# Reshaping a nanobody against a Streptomyces N-acetyltransferase

The target was an N-acetyltransferase from Streptomyces, possibly a single domain of the full protein. Its site spanned two helical segments and the loops following them, mixing acidic and basic side chains with nonpolar patches and exposed backbone.

Target sequence: MTRHPRSTRPESGAAPAFHATSAGRPAGPRELLIRDAADREIGRIEFRLCRACGTGHVESVTVAPSWQGQGLAREALHRILPDDLALTWTTSRQTGQGRAFFAAVTEETGIDFPAGQPGCVHLREPG

Starting nanobody: DVQLQASGGGSVQAGGSLRLSCVASQNISSMIAMGWYRQVPGSQRERVALINPQKTKYAGSVEGRFTISRDNAKNSIYLQMNNLKPEDSAVYYCRALYHRDYWGQGTQVTVSS

Modelled complex:
């Protein structure tokens, strides 16, 4: 019956870990998972990439409330960007918090993340 | 992680030119963005120029006078600063964004009238 205390930072100095899932097909749904030192999921990005068309789409960005404000969503977003191909990105509908998040990312990276339909048909294909 | 070495600062007269260099310890082709920032004592650090694989951006006060460039083979970015003015005097920092921000130690630029 022992539970880990709630933490706003890694307890042992270990940074949260990021783990990407594989897509079942080239432009299929992918996730980047954020886990704390106890291997519990504290956030994720759901997204797709189409390398053939040079397009990407972010479906959702989620960070547990107790972990917000530490740059984890921003770091997760940086990690989904391919380091060998510049993509044109879109996102699902953005909340007020989502708009602020993507605006800050655009300011720091120069990469635009407008809300809208995925940029190619491959990103809209069923799973 | 990423280490950045900035150089090329110095003292020049107004109207002069300087070229700043920043060498990264990793392949810069994988950086999300890189840039130059500057700071005078007592003020916040301001972005001067940003470069990513698709475009460059400049602060309005330097547009047309400064040019950021990248050389992937040398793992370096540069800032060519022409027609320098006394208000350009500052410590200039290079920045690389990979998964997190990384900053160089800065190089002083002093422009005398």
């Amino acid at each position: 019956m022992t539970r880990h205390p709630r933490s706003t930072r890694p307890e042992s100095g270990a940074a949260p870990a990021f783990h990407a899932t594989s897509a079942g097909r080239p432009a299929g749904p992918r996730e980047l998972l954020i886990r704390d030192a106890a291997d519990r999921e504290i956030g994720r990005i759901e997204f797709r990439l189409c390398r053939a068309c040079g397009t990407g789409h972010v479906e959702s960005v989620t960070v547990a409330p107790s972990w917000q404000g530490q740059g984890l969503a921003r770091e997760a977003l940086h990690r989904i960007l391919p380091d060998d191909l510049a993509l044109t990105w879109t996102t699902s509908r953005q909340t007020g918090q989502g708009r602020a998040f993507f605006a800050a990312v655009t300011e720091e990276t120069g990469i635009d993340f407008p809300a809208g339909q995925p940029g190619c048909v491959h990103l809209r294909e069923p799973g | 992680d990423v280490q950045l070495q900035a150089s090329g600062g110095g003292s020049v007269q107004a109207g002069g030119s300087l070229r700043l260099s920043c060498v990264a310890s990793q392949n810069i082709s994988s950086m999300i963005a890189m840039g130059w920032y500057r700071q005078v004592p007592g003020s916040q650090r301001e972005r001067v120029a940003l470069i990513n694989p698709q475009k460059t951006k400049y602060a309005g006060s330097v547009e047309g006078r400064f040019t950021i460039s990248r050389d992937n083979a040398k793992n370096s970015i540069y800032l060519q600063m022409n027609n320098l003015k006394p208000e350009d005097s500052a410590v200039y920092y290079c920045r690389a964004l990979y998964h997190r921000d990384y900053w160089g130690q800065g190089t002083q630029v002093t422009v005398s009238s």

All structures and effects on binding described here came from computational prediction, and none was measured in a laboratory. Residues were numbered sequentially along each chain, without an antibody numbering scheme.

In the starting model, the binder's CDR1 lay against target His78, Leu81, Asp83 and Thr109. CDR2 followed the target's Glu108 to Asp112 stretch, while CDR3 met the helix bearing Glu75, His78 and Arg79. Each candidate was made from, and compared with, the best design so far, called the incumbent.

## Around target His78 and Asp83

The first candidate, Y98N in CDR3, was predicted to improve binding. Tyr98 had only grazed target His78, whereas Asn98 hydrogen-bonded to it through its own backbone. Asparagine may have let the loop settle into a better shape, apparently outweighing the loss of a bond from binder Arg95 to the backbone of target Glu108. This candidate became the incumbent.

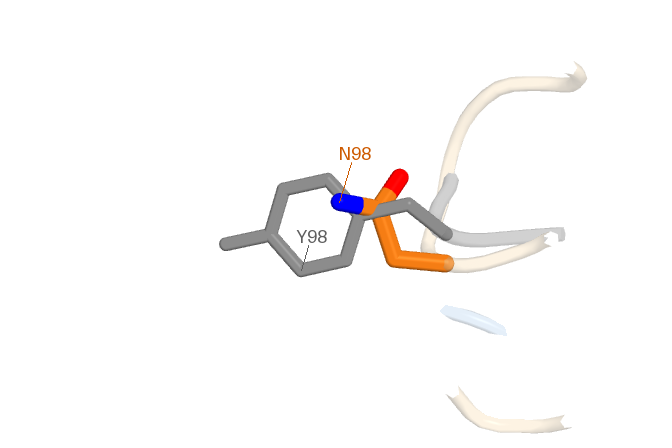
Y98N, with the old side chain in gray and the new in orange; target residues, blue in these close-ups, were too distant to be drawn here. Here and below, any dashes link polar atoms that lie close in one sampled model; a bond that most other predictions lack is treated as absent in the text.

P53R, in CDR2, was expected to help and was carried forward. Pro53 had made only glancing contact with target Ala86, but Arg53 lay against target Asp83 and hydrogen-bonded to its backbone. A long hydrogen-bond donor plausibly suited this acidic loop, although no salt bridge appeared. Binder Ser30 lost touch with Asp83, and binder His99 gained contact with target Glu75.

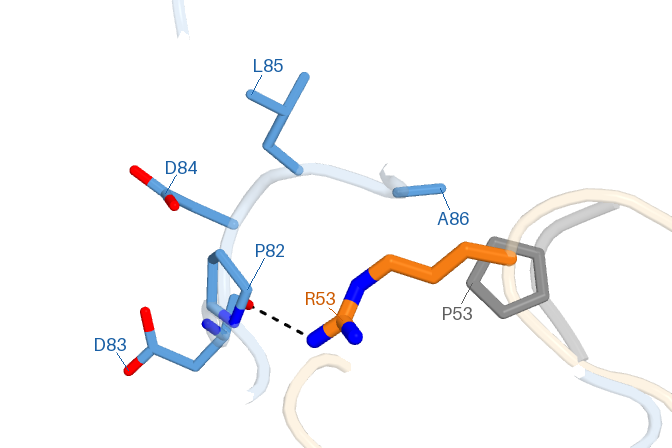
P53R beside the target loop from Pro82 to Ala86.

In CDR1, I32N was predicted to stabilize the complex. Ile32 had rested on target His78, Leu81 and Thr109. Asn32 kept the Leu81 contact and hydrogen-bonded to both the side chain and backbone of His78. Its small amide probably satisfied polar groups that isoleucine could only cover. The mutation joined the incumbent.

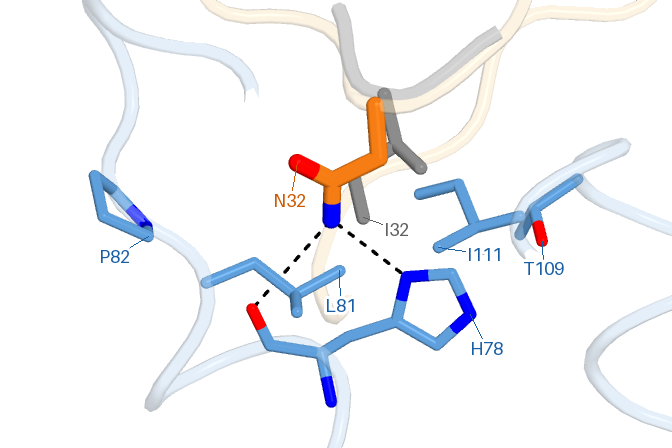
I32N with target His78, Leu81, Pro82, Thr109 and Ile111.

## CDR2 and the CDR3 tip

The pair N52S+H99K was predicted to destabilize the complex severely. Binder Asn52 had bonded to the backbone of target Thr109, and binder His99 had leaned on target Glu75 and Arg79. The candidate had no reliable bound arrangement. Serine may have been too short, or lysine unwelcome near Arg79, but the two effects could not be separated.

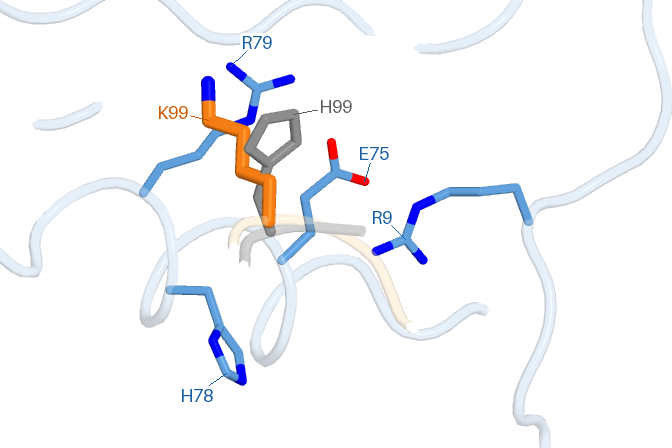
H99K near target Glu75, His78 and Arg79, with the variant laid onto the earlier pose.

Restoring proline with R53P was expected to hurt badly. The mutation removed the arginine that had engaged target Asp83, and the model no longer placed the binder with confidence. This supported the earlier gain at position 53, so Arg53 stayed.

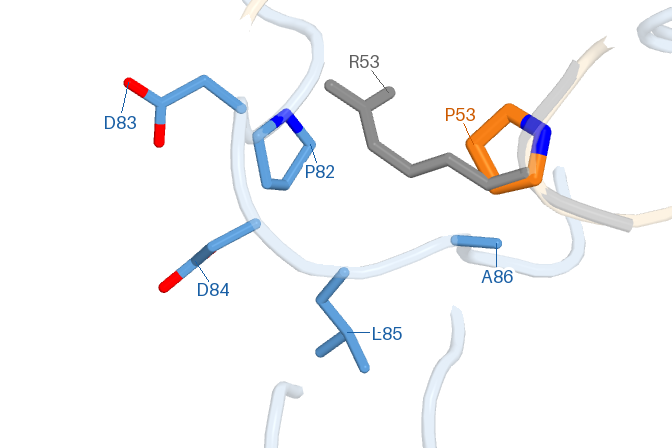
R53P by target Pro82 to Ala86, with the variant laid onto the earlier pose.

R100Y was predicted to impair binding greatly. Binder Arg100 had formed a salt bridge with target Glu75 at the start, but had no persistent partner in the incumbent. The contacts therefore did not explain why tyrosine left the pose uncertain. An effect on loop shape or overall charge was possible.

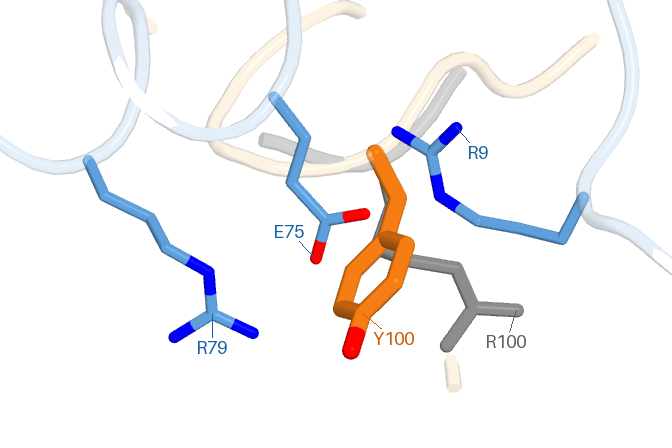
R100Y near target Arg9, Glu75 and Arg79, with the variant laid onto the earlier pose.

## Facing target His78 and Leu81

A large loss of binding was predicted for N32E+H99R. Glu32 gave up the bonds to target His78, instead touching Leu81, Ala86 and Ile111 and bonding to Trp89 and the Leu87 backbone. Arg99 left target Glu75 and Arg79 for Leu81, while binder Arg95 regained its bond to the target Glu108 backbone. Placing a charge among nonpolar residues may have been costly, though neither mutation was tested alone. The new contacts did not earn the pair a place in the incumbent.

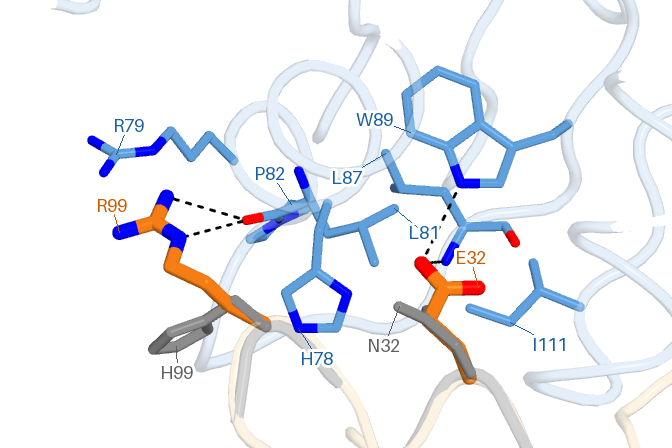
N32E+H99R with target His78, Arg79, Leu81, Leu87, Trp89 and Ile111, with the old binder laid onto the new pose.

L97Y, in CDR3, was expected to hurt considerably. Leu97 had fitted against target His78 and Glu108. Tyr97 hydrogen-bonded to His78 and reached target Leu81, Thr109 and Ile111, but the pose shifted. Binder Asn32 lost its His78 bonds and Leu81 contact, moving to target Ala86 and Ile111. The larger ring seemed to gain its contacts at Asn32's expense.

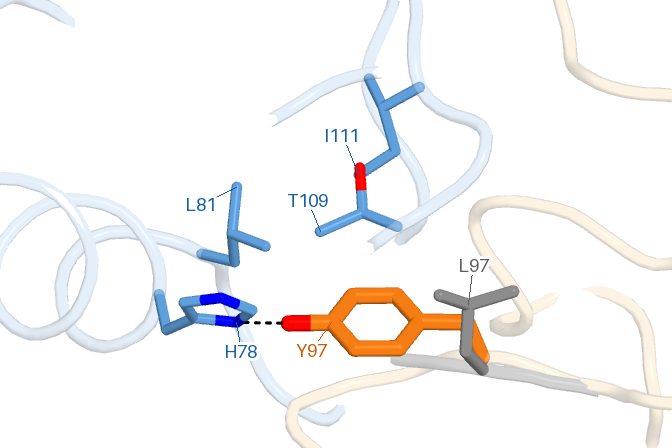
L97Y with target His78, Leu81, Thr109 and Ile111, with the old binder laid onto the new pose.

Trimming the CDR1 side chain with N32A was predicted to destabilize the complex sharply. Alanine lacked the amide that had hydrogen-bonded to target His78, and no dependable pose emerged. Together with the isoleucine comparison, this suggested that the position needed both reach and suitable polar groups.

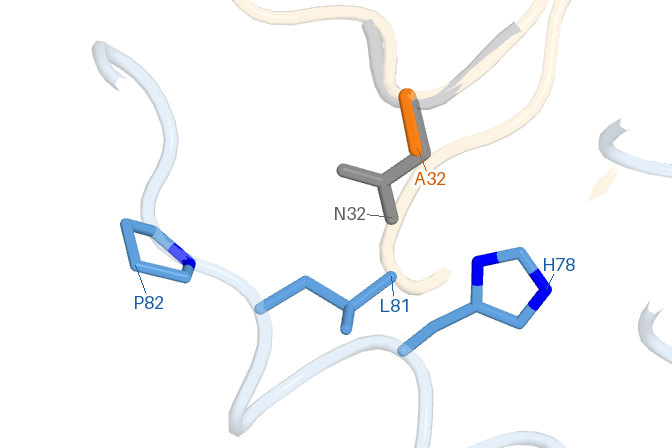
N32A by target His78, Leu81 and Pro82, with the variant laid onto the earlier pose.

With L97H, binding was predicted to be much impaired. Leucine's fit against target His78 and Glu108 gave way to an uncertain placement. A flat, polar ring was probably a poor substitute for a branched aliphatic side chain, and Leu97 remained.

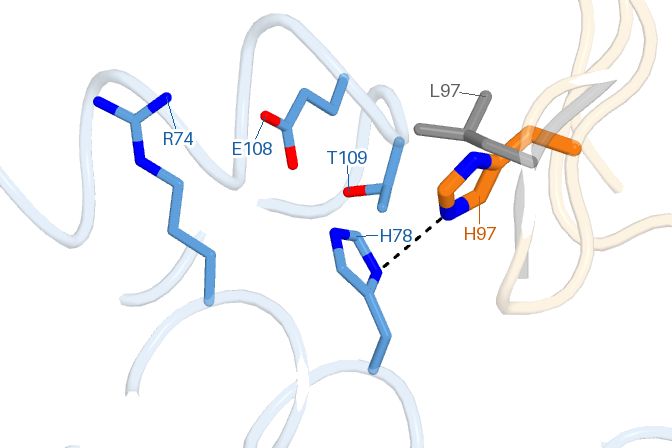
L97H with target Arg74, His78, Glu108 and Thr109.

N98D was also expected to hurt greatly. Asn98 had bonded to target His78 through its backbone, which aspartate could in principle do too, yet the binder found no convincing position. The contacts alone did not account for this. The added negative charge may have disturbed the loop or clashed with the largely acidic site.

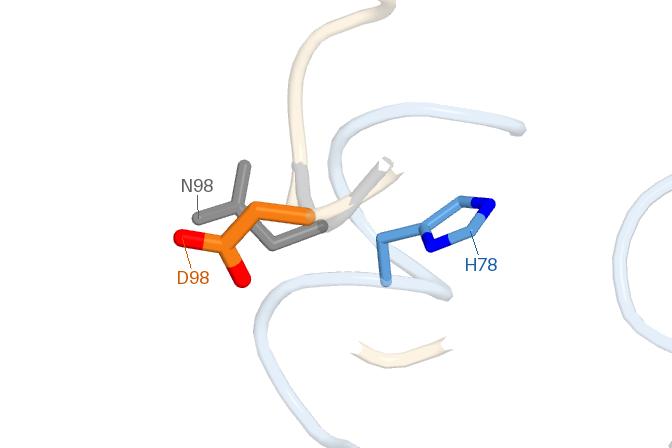
N98D beside target His78, with the variant laid onto the earlier pose.

## The flanking loops and the Glu108 to Gly110 stretch

In CDR2, Q54V was predicted to impair binding severely. Gln54 had rested on target Ala86, and with valine the complex could not be modelled confidently. So modest a contact hardly explained the size of the loss, though a short side chain branching next to the backbone might have strained the loop.

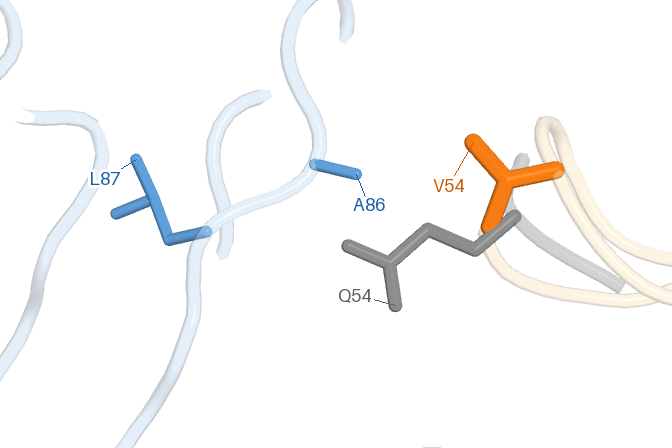
Q54V by target Ala86 and Leu87, with the variant laid onto the earlier pose.

L97G was predicted to destabilize the complex heavily. Glycine removed the side chain that had met target His78 and Glu108, and the pose became unreliable. With tyrosine and histidine also disfavored, the position appeared to need nonpolar bulk of about leucine's size.

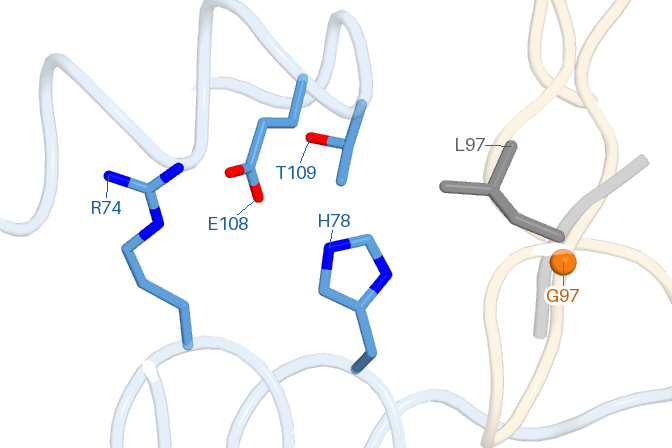
L97G with target Arg74, His78, Glu108 and Thr109.

The CDR1 pair S29F+M31F was predicted to improve binding. Ser29 had merely brushed target Asp83, whereas Phe29 lay against Asp84. Neither Met31 nor Phe31 held a lasting target contact. Binder Arg53 lost its bond to the Asp83 backbone but gained contact with target Leu85, and binder Lys57 reached target Gly110. Broader coverage of the loop or a reshaped CDR1 could have been responsible, so neither mutation could take sole credit. Both entered the incumbent.

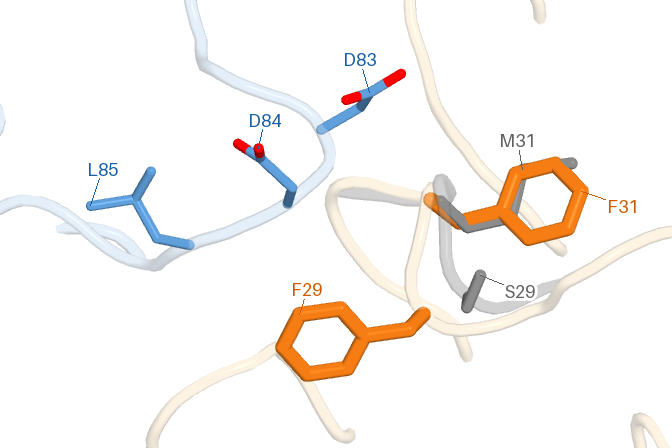
S29F+M31F with target Asp83, Asp84 and Leu85.

N98P was expected to hurt substantially. Asn98's backbone had bonded to target His78, and the proline candidate had no trustworthy pose. Proline lacks a backbone NH and restricts the chain's shape, either of which could have disrupted that bond. Asn98 was retained.

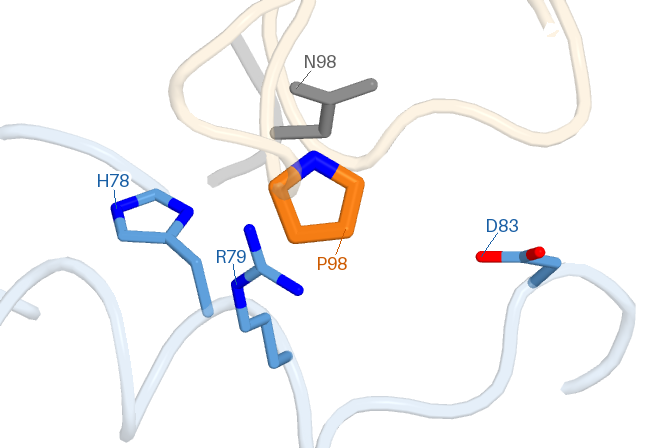
N98P with target His78, Arg79 and Asp83.

For L50A, in CDR2, the prediction was a strongly destabilized complex. Leu50 had pressed against target Thr109, but alanine made no stable contact, and binder Arg53 also lost target Leu85. Leucine probably filled space that helped seat the whole loop, so the incumbent kept it.

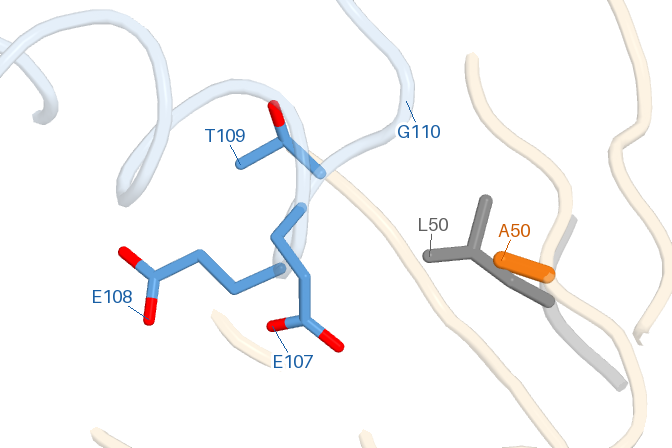
L50A beside target Glu107, Glu108, Thr109 and Gly110.

## The assembled interface

The best design combined S29F+M31F+I32N+P53R+Y98N. It was predicted to bind far better than the starting nanobody, and its interface was modelled with confidence.

Final nanobody: DVQLQASGGGSVQAGGSLRLSCVASQNIFSFNAMGWYRQVPGSQRERVALINRQKTKYAGSVEGRFTISRDNAKNSIYLQMNNLKPEDSAVYYCRALNHRDYWGQGTQVTVSS

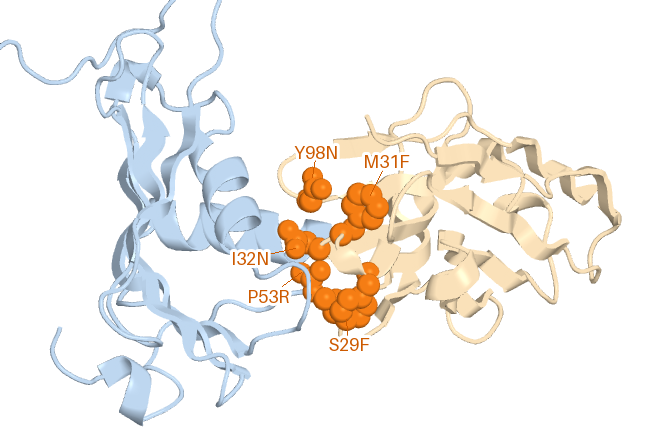
The final complex, with the target in pale blue, the binder in pale orange and side chains that differ from the start as orange spheres.

The predictions favored a binder organized around target His78. That meant a small neutral amide at binder position 32 to bond with it, a medium aliphatic side chain at 97 to rest against it, and asparagine at 98, whose backbone supplied another bond.

Along the target's Pro82 to Ala86 loop, they favored a long donor such as Arg53, which finally bonded to the Pro82 backbone and lay on Asp83 and Leu85. Binder Gln54 covered target Ala86, and Phe29, supported only in combination with Phe31, covered target Asp84. Target Thr109 was best met by nonpolar bulk at binder position 50, with binder Asn52 and Lys55 bonding to the neighboring target backbone.

Salt bridges completed the final model, joining binder Arg47, Lys55, Arg95 and Asp101 to target Glu107, Asp112, Glu108 and Arg74, respectively, though none was probed by mutation.

The predictions disfavored shrinking binder positions 32, 50 or 97, putting a ring at 97, proline at 53 or 98, aspartate at 98, valine at 54 or tyrosine at 100. Both pairs that placed lysine or arginine at 99 also fared poorly. Above all, they argued against gaining new contacts at the cost of the hydrogen bonds to target His78.